# Fitting a nanobody to a helix and a strand on DUF2794

How does one small protein cover a surface that is oily in one spot and charged in the next? This site, on a DUF2794 domain-containing protein from Alphaproteobacteria, mixes leucines and tyrosines with arginines and aspartates across a helix and a neighboring strand. Burying the oily groups is favorable, but any polar group stripped of water needs a new partner.

The binder is a nanobody with three variable loops, CDR1 to CDR3. All structures and outcomes here are computed predictions, untested by experiment.

Target sequence, possibly one domain of the protein: MQTVSPTARPKPEPVMWTRRELDTILRVYGRFVAQGEWKDYAIDGLRTEAVFSIFRRHSEMPMFSVIKTPADANRQGQFKVVSVSGQILKRGHDLTQVMTVFDKKKFRVID

Starting nanobody: QVQLVETGGGLVQAGGSLRLSCAASGSLSSLLAAGWFRQAPGKEREFVATIFVSIGITYYADSVKGRFTISRDNGKNMVYLQMHSLKPEDTAIYYCAAAGYTGRSSPGEYDYWGQGTQVTVSS

Structure prediction before any mutation:
Amino acid sequence: MQTVSPTARPKPEPVMWTRRELDTILRVYGRFVAQGEWKDYAIDGLRTEAVFSIFRRHSEMPMFSVIKTPADANRQGQFKVVSVSGQILKRGHDLTQVMTVFDKKKFRVID
Amino acid sequence: QVQLVETGGGLVQAGGSLRLSCAASGSLSSLLAAGWFRQAPGKEREFVATIFVSIGITYYADSVKGRFTISRDNGKNMVYLQMHSLKPEDTAIYYCAAAGYTGRSSPGEYDYWGQGTQVTVSS
Repeated sequence: MQTVSPTARPKPEPVMWTRRELDTILRVYGRFVAQGEWKDYAIDGLRTEAVFSIFRRHSEMPMFSVIKTPADANRQGQFKVVSVSGQILKRGHDLTQVMTVFDKKKFRVID
Repeated sequence: QVQLVETGGGLVQAGGSLRLSCAASGSLSSLLAAGWFRQAPGKEREFVATIFVSIGITYYADSVKGRFTISRDNGKNMVYLQMHSLKPEDTAIYYCAAAGYTGRSSPGEYDYWGQGTQVTVSS
């Protein structure tokens, strides 16, 4: 059990998606929802990253996660898409380009 | 802090139509998503429809596809559910719900909920 001292330094603000970033994700997400492929989502702001989780069915593990990690912006890029297995499917500096990973034919039959 | 108030429920015969309205007490455009859920007596609350407010993308439960349409009017801070071809199985309390920039579309996961409006479809 951990205790927090009254003099502990302030916690950093969580990493959040911007409205523009969410709109970019949702344009892709909406296409797959319309086709019946994706049933649920979750949006989390964490200390080091923002996460948009994509679910095939309610109450399952996420099938994919779209992740923004600002600390990686000066490296391989702050955006990535990760599979349920933890495999990075695409990463980069431009969220629109990273989201094109879902334009590949294989995502219609991954299940 | 967003308050949601539903109107438009009532009694309707099978095959009929109703339009539900949901008024939001703040700017609707400050929300990520708004939606409708329903709960029939003795059943768990279930998802009906969602709209992502900024881009207008919609999605629906399989049981209502083709019969129900969700829409919004950001200027009036309103979300609507137009229901056609109603069946006795659609009888339920319908709840308007909305999510901020964190949340989940699963039943019970939205941040803000209205008090509900009864829809009763007679056979």

Numbering runs sequentially along each chain and follows no antibody scheme. Every swap is in the nanobody, and each variant is built on and compared with the working design, the best so far.

## p.Ser106Gly

Ser106, in CDR3, only grazes the target's Asp40. The variant's predicted interaction loses strength against the starting design, which stays.

Gly106 brushes the target's Tyr41 instead. So small a change in contact explains little, though glycine may leave the loop too flexible.

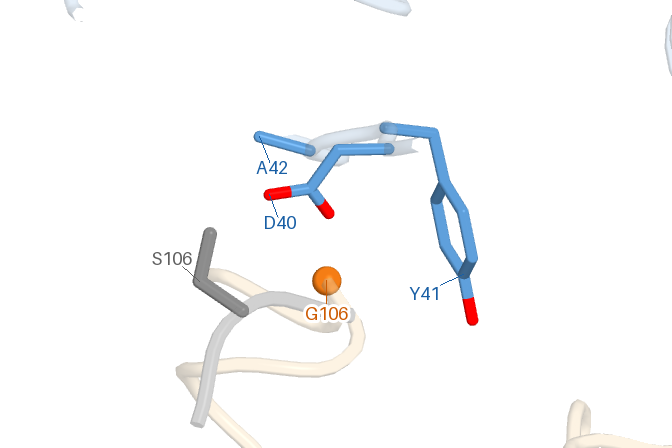
p.Ser106Gly near target Asp40, Tyr41 and Ala42, with the old binder laid onto the new pose, the old side chain gray, the new residue orange and the target's residues blue. The close-ups each come from a single predicted structure, whose polar contacts are dashed; the text counts only contacts that most of the models share.

## p.Tyr101Met

Tyr101, in CDR3, rests against Arg19 and Leu22 on the target's helix. The predicted outcome for target engagement is an improvement, and this becomes the working design.

Met101 keeps both partners. In CDR1, Leu31 gains a backbone hydrogen bond to target Arg19, and Leu32 trades target Ile43 for Leu26. A slim, flexible side chain probably lets the neighboring loop settle against the helix better than a rigid ring does.

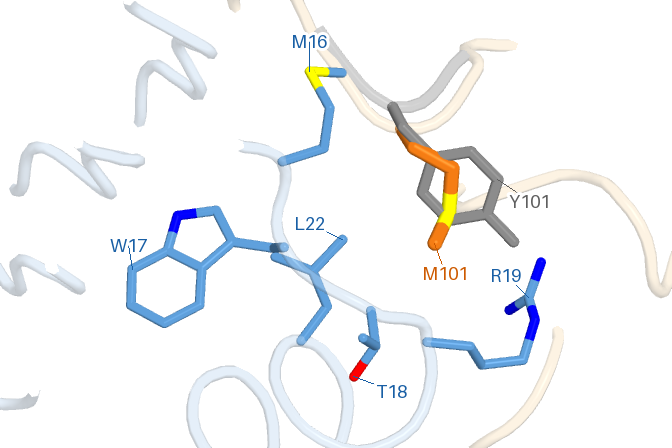
p.Tyr101Met beside target Met16, Arg19 and Leu22.

## p.Phe52Val + p.Arg104Leu

Phe52, in CDR2, sits against the target's Leu26, Tyr29 and Tyr41, while Arg104, in CDR3, lies along its Ala42 and Phe55. There is reason to expect much weaker binding from this pair, so it is dropped.

No reliable pose emerges. Valine may be too short to fill the ring's place, and leucine lacks arginine's reach and charge, but either swap could be responsible.

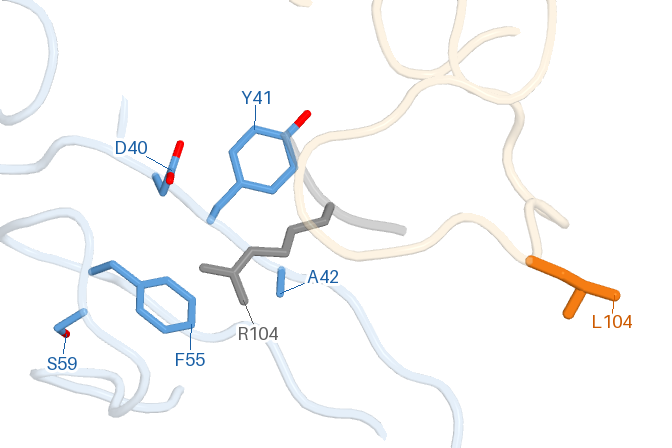
p.Arg104Leu near target Asp40, Ala42 and Phe55, with the variant laid onto the earlier pose.

## p.Ile55Ala + p.Tyr59Glu

In CDR2, Ile55 covers the target's Asp23, Leu26 and Arg27, and Tyr59 leans on its Val33. The modelled interaction loses a great deal of strength, and the working design stands.

The variant's placement is uncertain. Both swaps remove nonpolar surface that covers the helix, a plausible cause, though their effects cannot be separated.

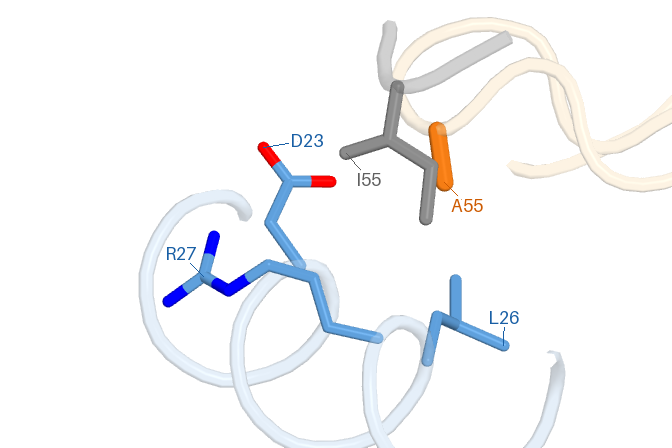
p.Ile55Ala beside target Asp23, Leu26 and Arg27.

## p.Thr102Val

Thr102, in CDR3, contacts Met16 in a target loop. The computed result is a loss of engagement, so threonine stays.

Val102 only skims target Met16 and Ile43, and the nanobody's Phe52 loses contact with target Tyr41. Valine is nearly threonine's shape, so the missing hydroxyl may matter for positioning the loop.

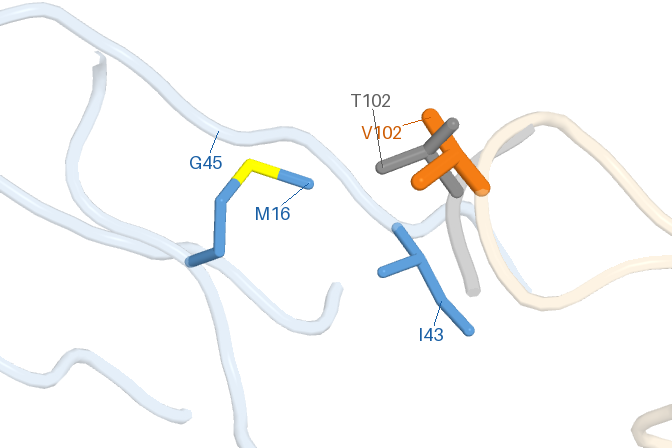
p.Thr102Val among target Met16, Ile43 and Gly45.

## p.Leu32Gly + p.Arg104Gln

Leu32, in CDR1, nestles against the target's Leu22, Leu26 and Tyr41, and Arg104 meets its Ala42 and Phe55. Binding is expected to be far weaker, and neither swap is kept.

The complex has no dependable arrangement. Glycine would leave a hollow between helix and strand, and glutamine is shorter than arginine and uncharged. Both replacements of Arg104 come with another swap, so its own importance is unresolved.

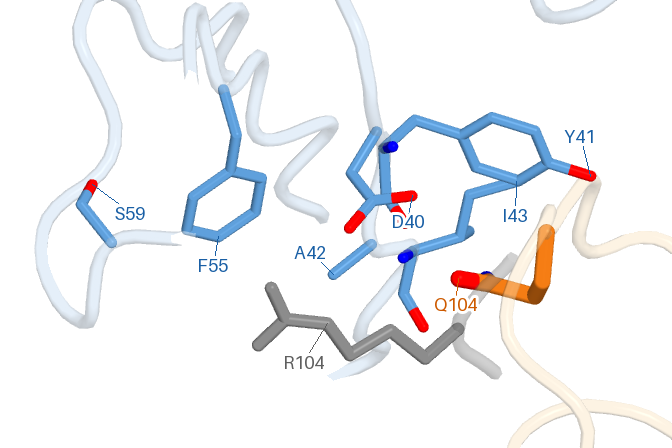
p.Arg104Gln near target Asp40, Ala42 and Phe55, with the variant laid onto the earlier pose.

## p.Ser54Lys

Ser54, in CDR2, touches the target's Arg19 and hydrogen-bonds to its Asp23. The predicted interaction weakens sharply against the working design, so serine stays.

Lys54 still touches Arg19, but the hydrogen bond is gone. A nearby aspartate does not guarantee a salt bridge: lysine probably overshoots it while bringing positive charge close to the arginine.

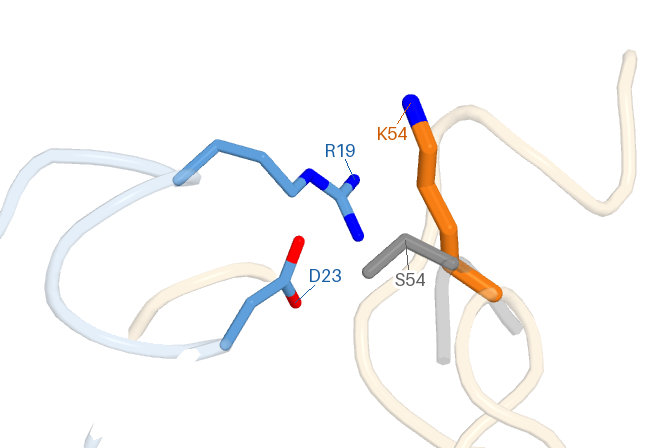
p.Ser54Lys beside target Arg19 and Asp23.

## p.Ser29Trp + p.Ser54Lys

Ser29, in CDR1, hydrogen-bonds through its backbone to target Arg19, and Ser54 contacts Arg19 and Asp23. The modelled outcome is a large loss, and the pair is discarded.

No trustworthy pose is found. Lys54 is costly by itself, so this shows only that tryptophan does not rescue it.

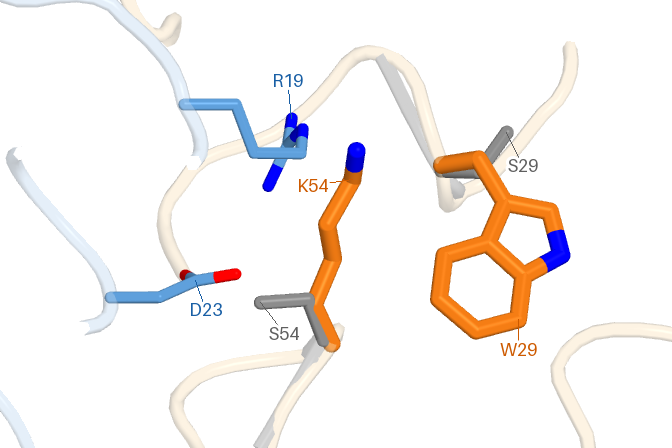
p.Ser29Trp + p.Ser54Lys near target Arg19 and Asp23, with the variant laid onto the earlier pose.

## p.Ser29Gly + p.Ile55Asp

Ser29 offers its backbone to target Arg19, while Ile55 lies over target Asp23, Leu26 and Arg27. There is reason to expect far weaker binding, so the working design is unchanged.

Again the docking is uncertain. Asp55 would put negative charge beside the target's aspartate and leucine, while glycine could loosen CDR1. Either might account for the loss.

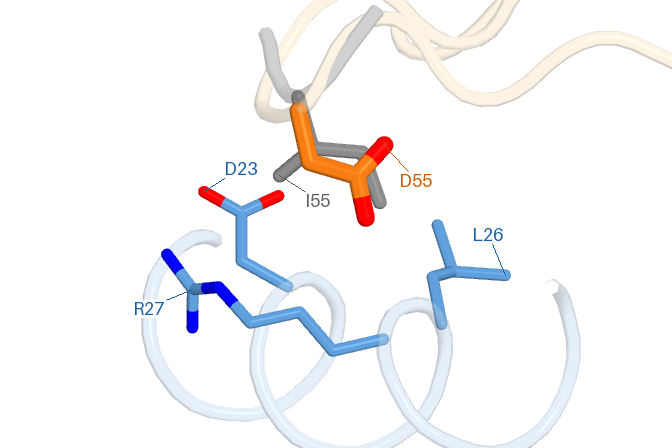
p.Ile55Asp near target Asp23, Leu26 and Arg27, with the variant laid onto the earlier pose.

## p.Ala99Lys + p.Tyr110Ile

Neither Ala99 nor Tyr110, both in CDR3, touches the target consistently. The predicted interaction gains strength, and both swaps enter the working design.

Lys99 now reaches the target's Tyr41, while Ile110 makes no lasting contact. Lysine's long hydrocarbon stem suits an aromatic neighbor, which could explain the gain, but neither swap is tested alone.

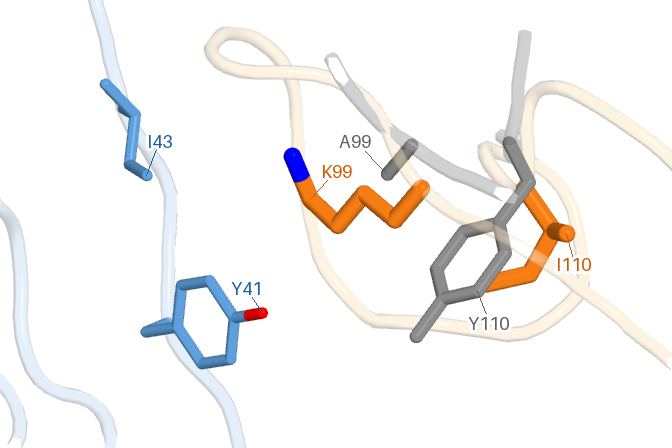
p.Ala99Lys + p.Tyr110Ile with target Tyr41 and Ile43.

## p.Leu32Phe

Leu32 fills the space by the target's Leu22, Leu26 and Tyr41. The computed outcome for engagement is a loss, and leucine is retained.

Phe32 keeps those partners and adds target Ile43, but the nanobody's Ile55 loses target Arg27. The larger ring may nudge CDR2 out of place, so extra contact in one spot need not help overall.

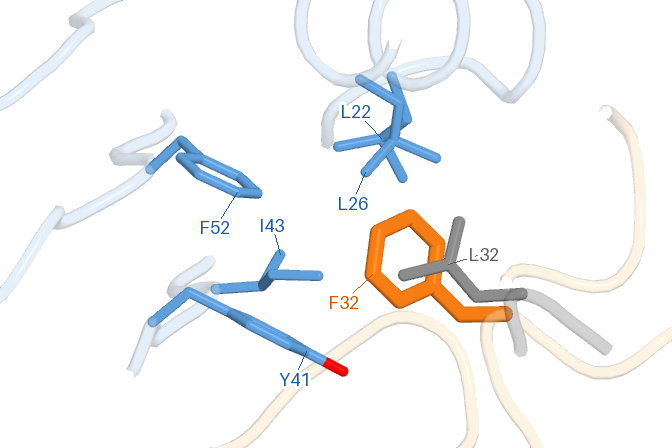
p.Leu32Phe among target Leu22, Leu26, Tyr41 and Ile43.

## p.Ser30Arg + p.Val53Tyr

Ser30 in CDR1 and Val53 in CDR2 each lightly touch target Arg19. The pair is expected to make binding much weaker and is set aside.

Arg30 skims target Met16 and Arg19, and Tyr53 has no stable contact. Repulsion between the arginines is possible, but these faint contacts do not explain so large a drop.

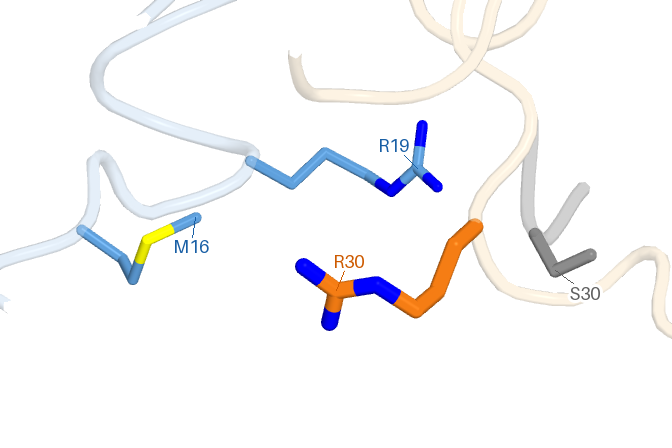
p.Ser30Arg near target Met16 and Arg19.

## p.Gly103Met

Gly103, in CDR3, forms a backbone-to-backbone hydrogen bond with Ile43 on the target's strand. The modelled interaction loses much of its strength, so glycine stays.

Met103 bonds to the backbone of target Gly45 instead and contacts Pro14 and Met16. The nanobody's Arg104 loses its salt bridge to target Asp40, and Pro107 takes over its contacts with Ala42 and Phe55. Adding a side chain seems to shift the loop along the strand.

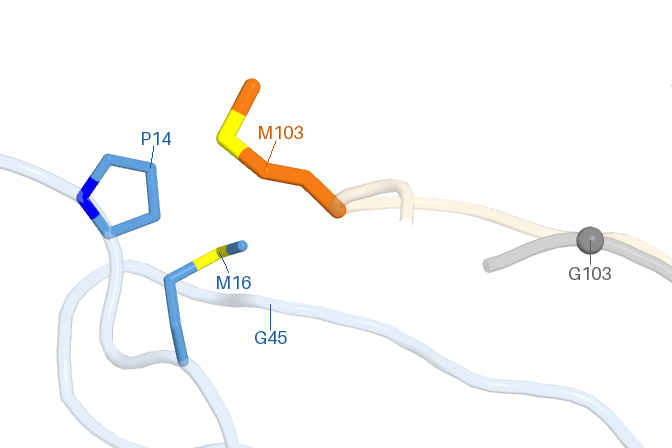
p.Gly103Met near target Pro14, Met16 and Gly45, with the old binder laid onto the new pose.

## p.Thr58Ser + p.Ile110Tyr

Thr58 in CDR2 and Ile110 in CDR3 have no persistent target contact, and the second swap restores the original tyrosine. Predicted engagement improves, making this the working design.

Neither new residue contacts the target steadily, but the nanobody's Ser106 gains a hydrogen bond to target Asp40. The benefit is presumably indirect, through loop shape, and cannot be assigned to either swap.

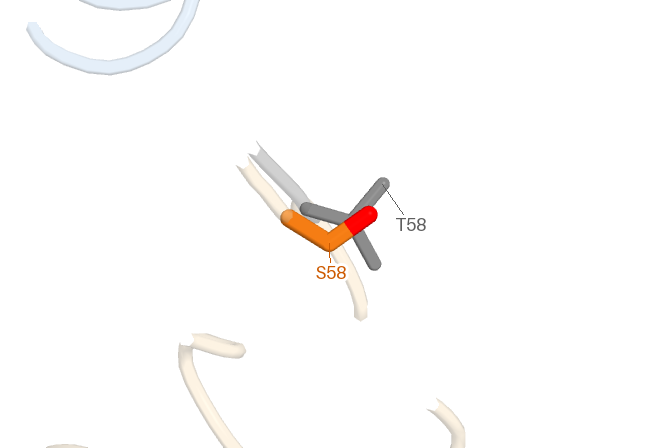
p.Thr58Ser, with no target residue close enough to be drawn.

## p.Val53Tyr + p.Ser106Arg

Val53 grazes target Arg19, and Ser106 hydrogen-bonds to target Asp40 through both backbone and side chain. There is reason to expect weaker binding, so neither swap is carried forward.

Tyr53 makes no regular contact, and Arg106 merely brushes Asp40 despite their opposite charges. The nanobody's Leu32, Ser54 and Ile57 lose target Tyr41, Arg19 and Arg27, respectively. Serine's short reach may suit the aspartate better, although the tyrosine could also disturb the fit.

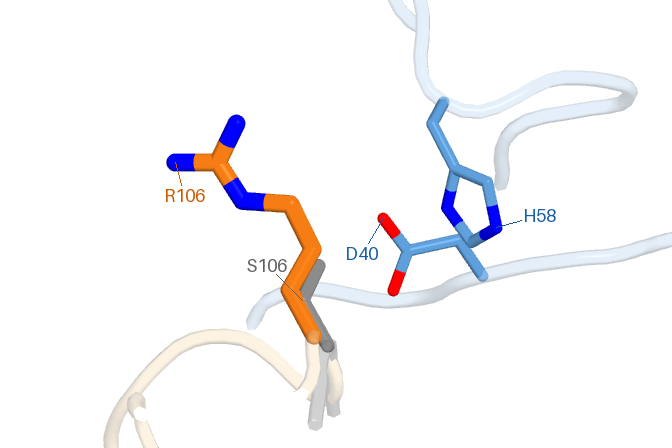
p.Ser106Arg near target Asp40 and His58.

## p.Ser54Glu + p.Gly103Ala

Ser54 touches target Arg19 and hydrogen-bonds to Asp23, while Gly103 pairs with the backbone of target Ile43. The predicted interaction is far weaker than the working design's, and the variant is dropped.

Glu54 sits against Asp23, a like charge, without the hydrogen bond. Ala103 bonds to target Gly45, as methionine does, and the nanobody's Arg104 and Ser105 both lose their bonds to target Asp40. Even a methyl group may displace the loop, though Glu54 could share the blame.

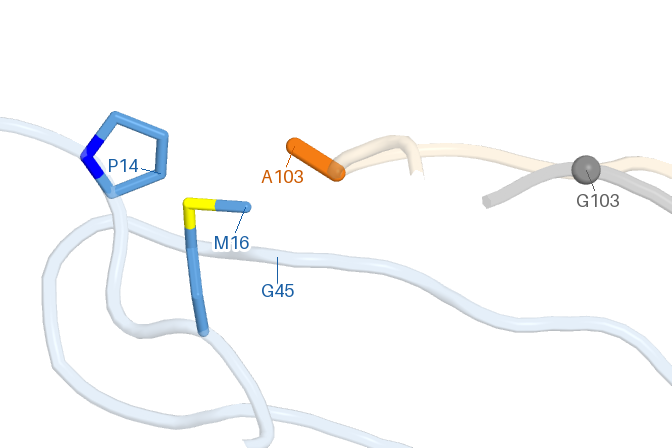
p.Gly103Ala near target Pro14, Met16 and Gly45, with the old binder laid onto the new pose.

## p.Ser30Arg + p.Ser105Lys

Ser30 skims target Arg19. Ser105, in CDR3, hydrogen-bonds to target Asp40 and lies against Tyr41, bonding to its backbone through both side chain and main chain. The computed outcome is a large loss, and the working design stands.

Arg30 still only grazes Arg19. Lys105 moves to target Ile43, taking the backbone bond from Gly103, and Arg104 loses its salt bridge. The loop appears to slip along the strand again, but Arg30 features in another large loss and may contribute.

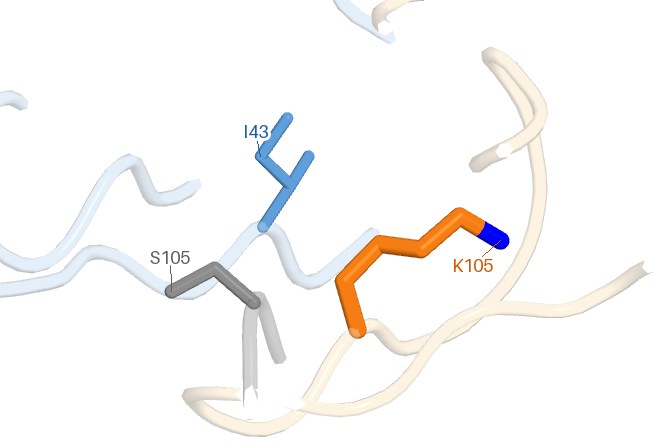
p.Ser105Lys beside target Ile43, with the old binder laid onto the new pose.

## The final design

The best design overall carries p.Thr58Ser + p.Ala99Lys + p.Tyr101Met. It is predicted to bind far better than the starting nanobody, with a confidently modelled interface.

Final sequence: QVQLVETGGGLVQAGGSLRLSCAASGSLSSLLAAGWFRQAPGKEREFVATIFVSIGISYYADSVKGRFTISRDNGKNMVYLQMHSLKPEDTAIYYCAAKGMTGRSSPGEYDYWGQGTQVTVSS

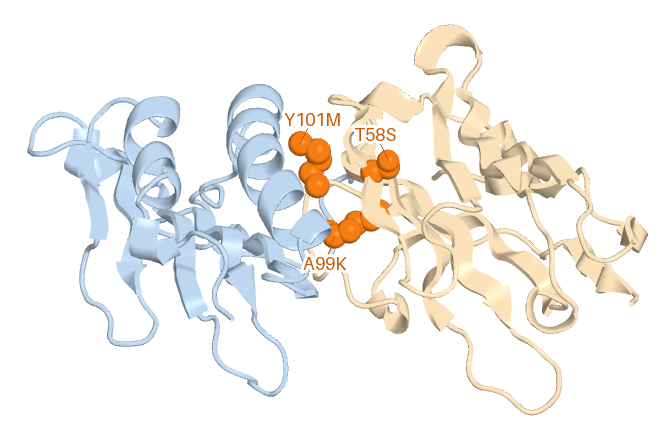
The whole final complex, with the target pale blue, the nanobody pale orange and the side chains that differ from the start as orange spheres.

## What this target wants from a binder

Over the target's helix and Tyr41, the predictions favor well-fitted nonpolar cover from the nanobody's Leu32, Phe52, Ile55, Ile57 and Tyr59. Leucine does better than phenylalanine at 32, and methionine better than tyrosine at 101, while the long stem of Lys99 adds contact with Tyr41. At the helix's charged end, the favored design meets target Arg19 with the backbone of Ser29 and Leu31, and target Asp23 with the small hydroxyl side chain of Ser54.

Along the strand, the predictions favor a precisely aligned CDR3. Gly103 pairs with target Ile43, Arg104 forms a salt bridge to target Asp40 and covers Ala42 and Phe55, and Ser105 and Ser106 hydrogen-bond to that same aspartate. Threonine is preferred to valine at 102.

The predictions argue against a side chain at 103, glycine at 106 and long charged residues in place of the interface serines. They also disfavor shrinking the nonpolar cover or adding charge to it, though that evidence comes only from paired swaps.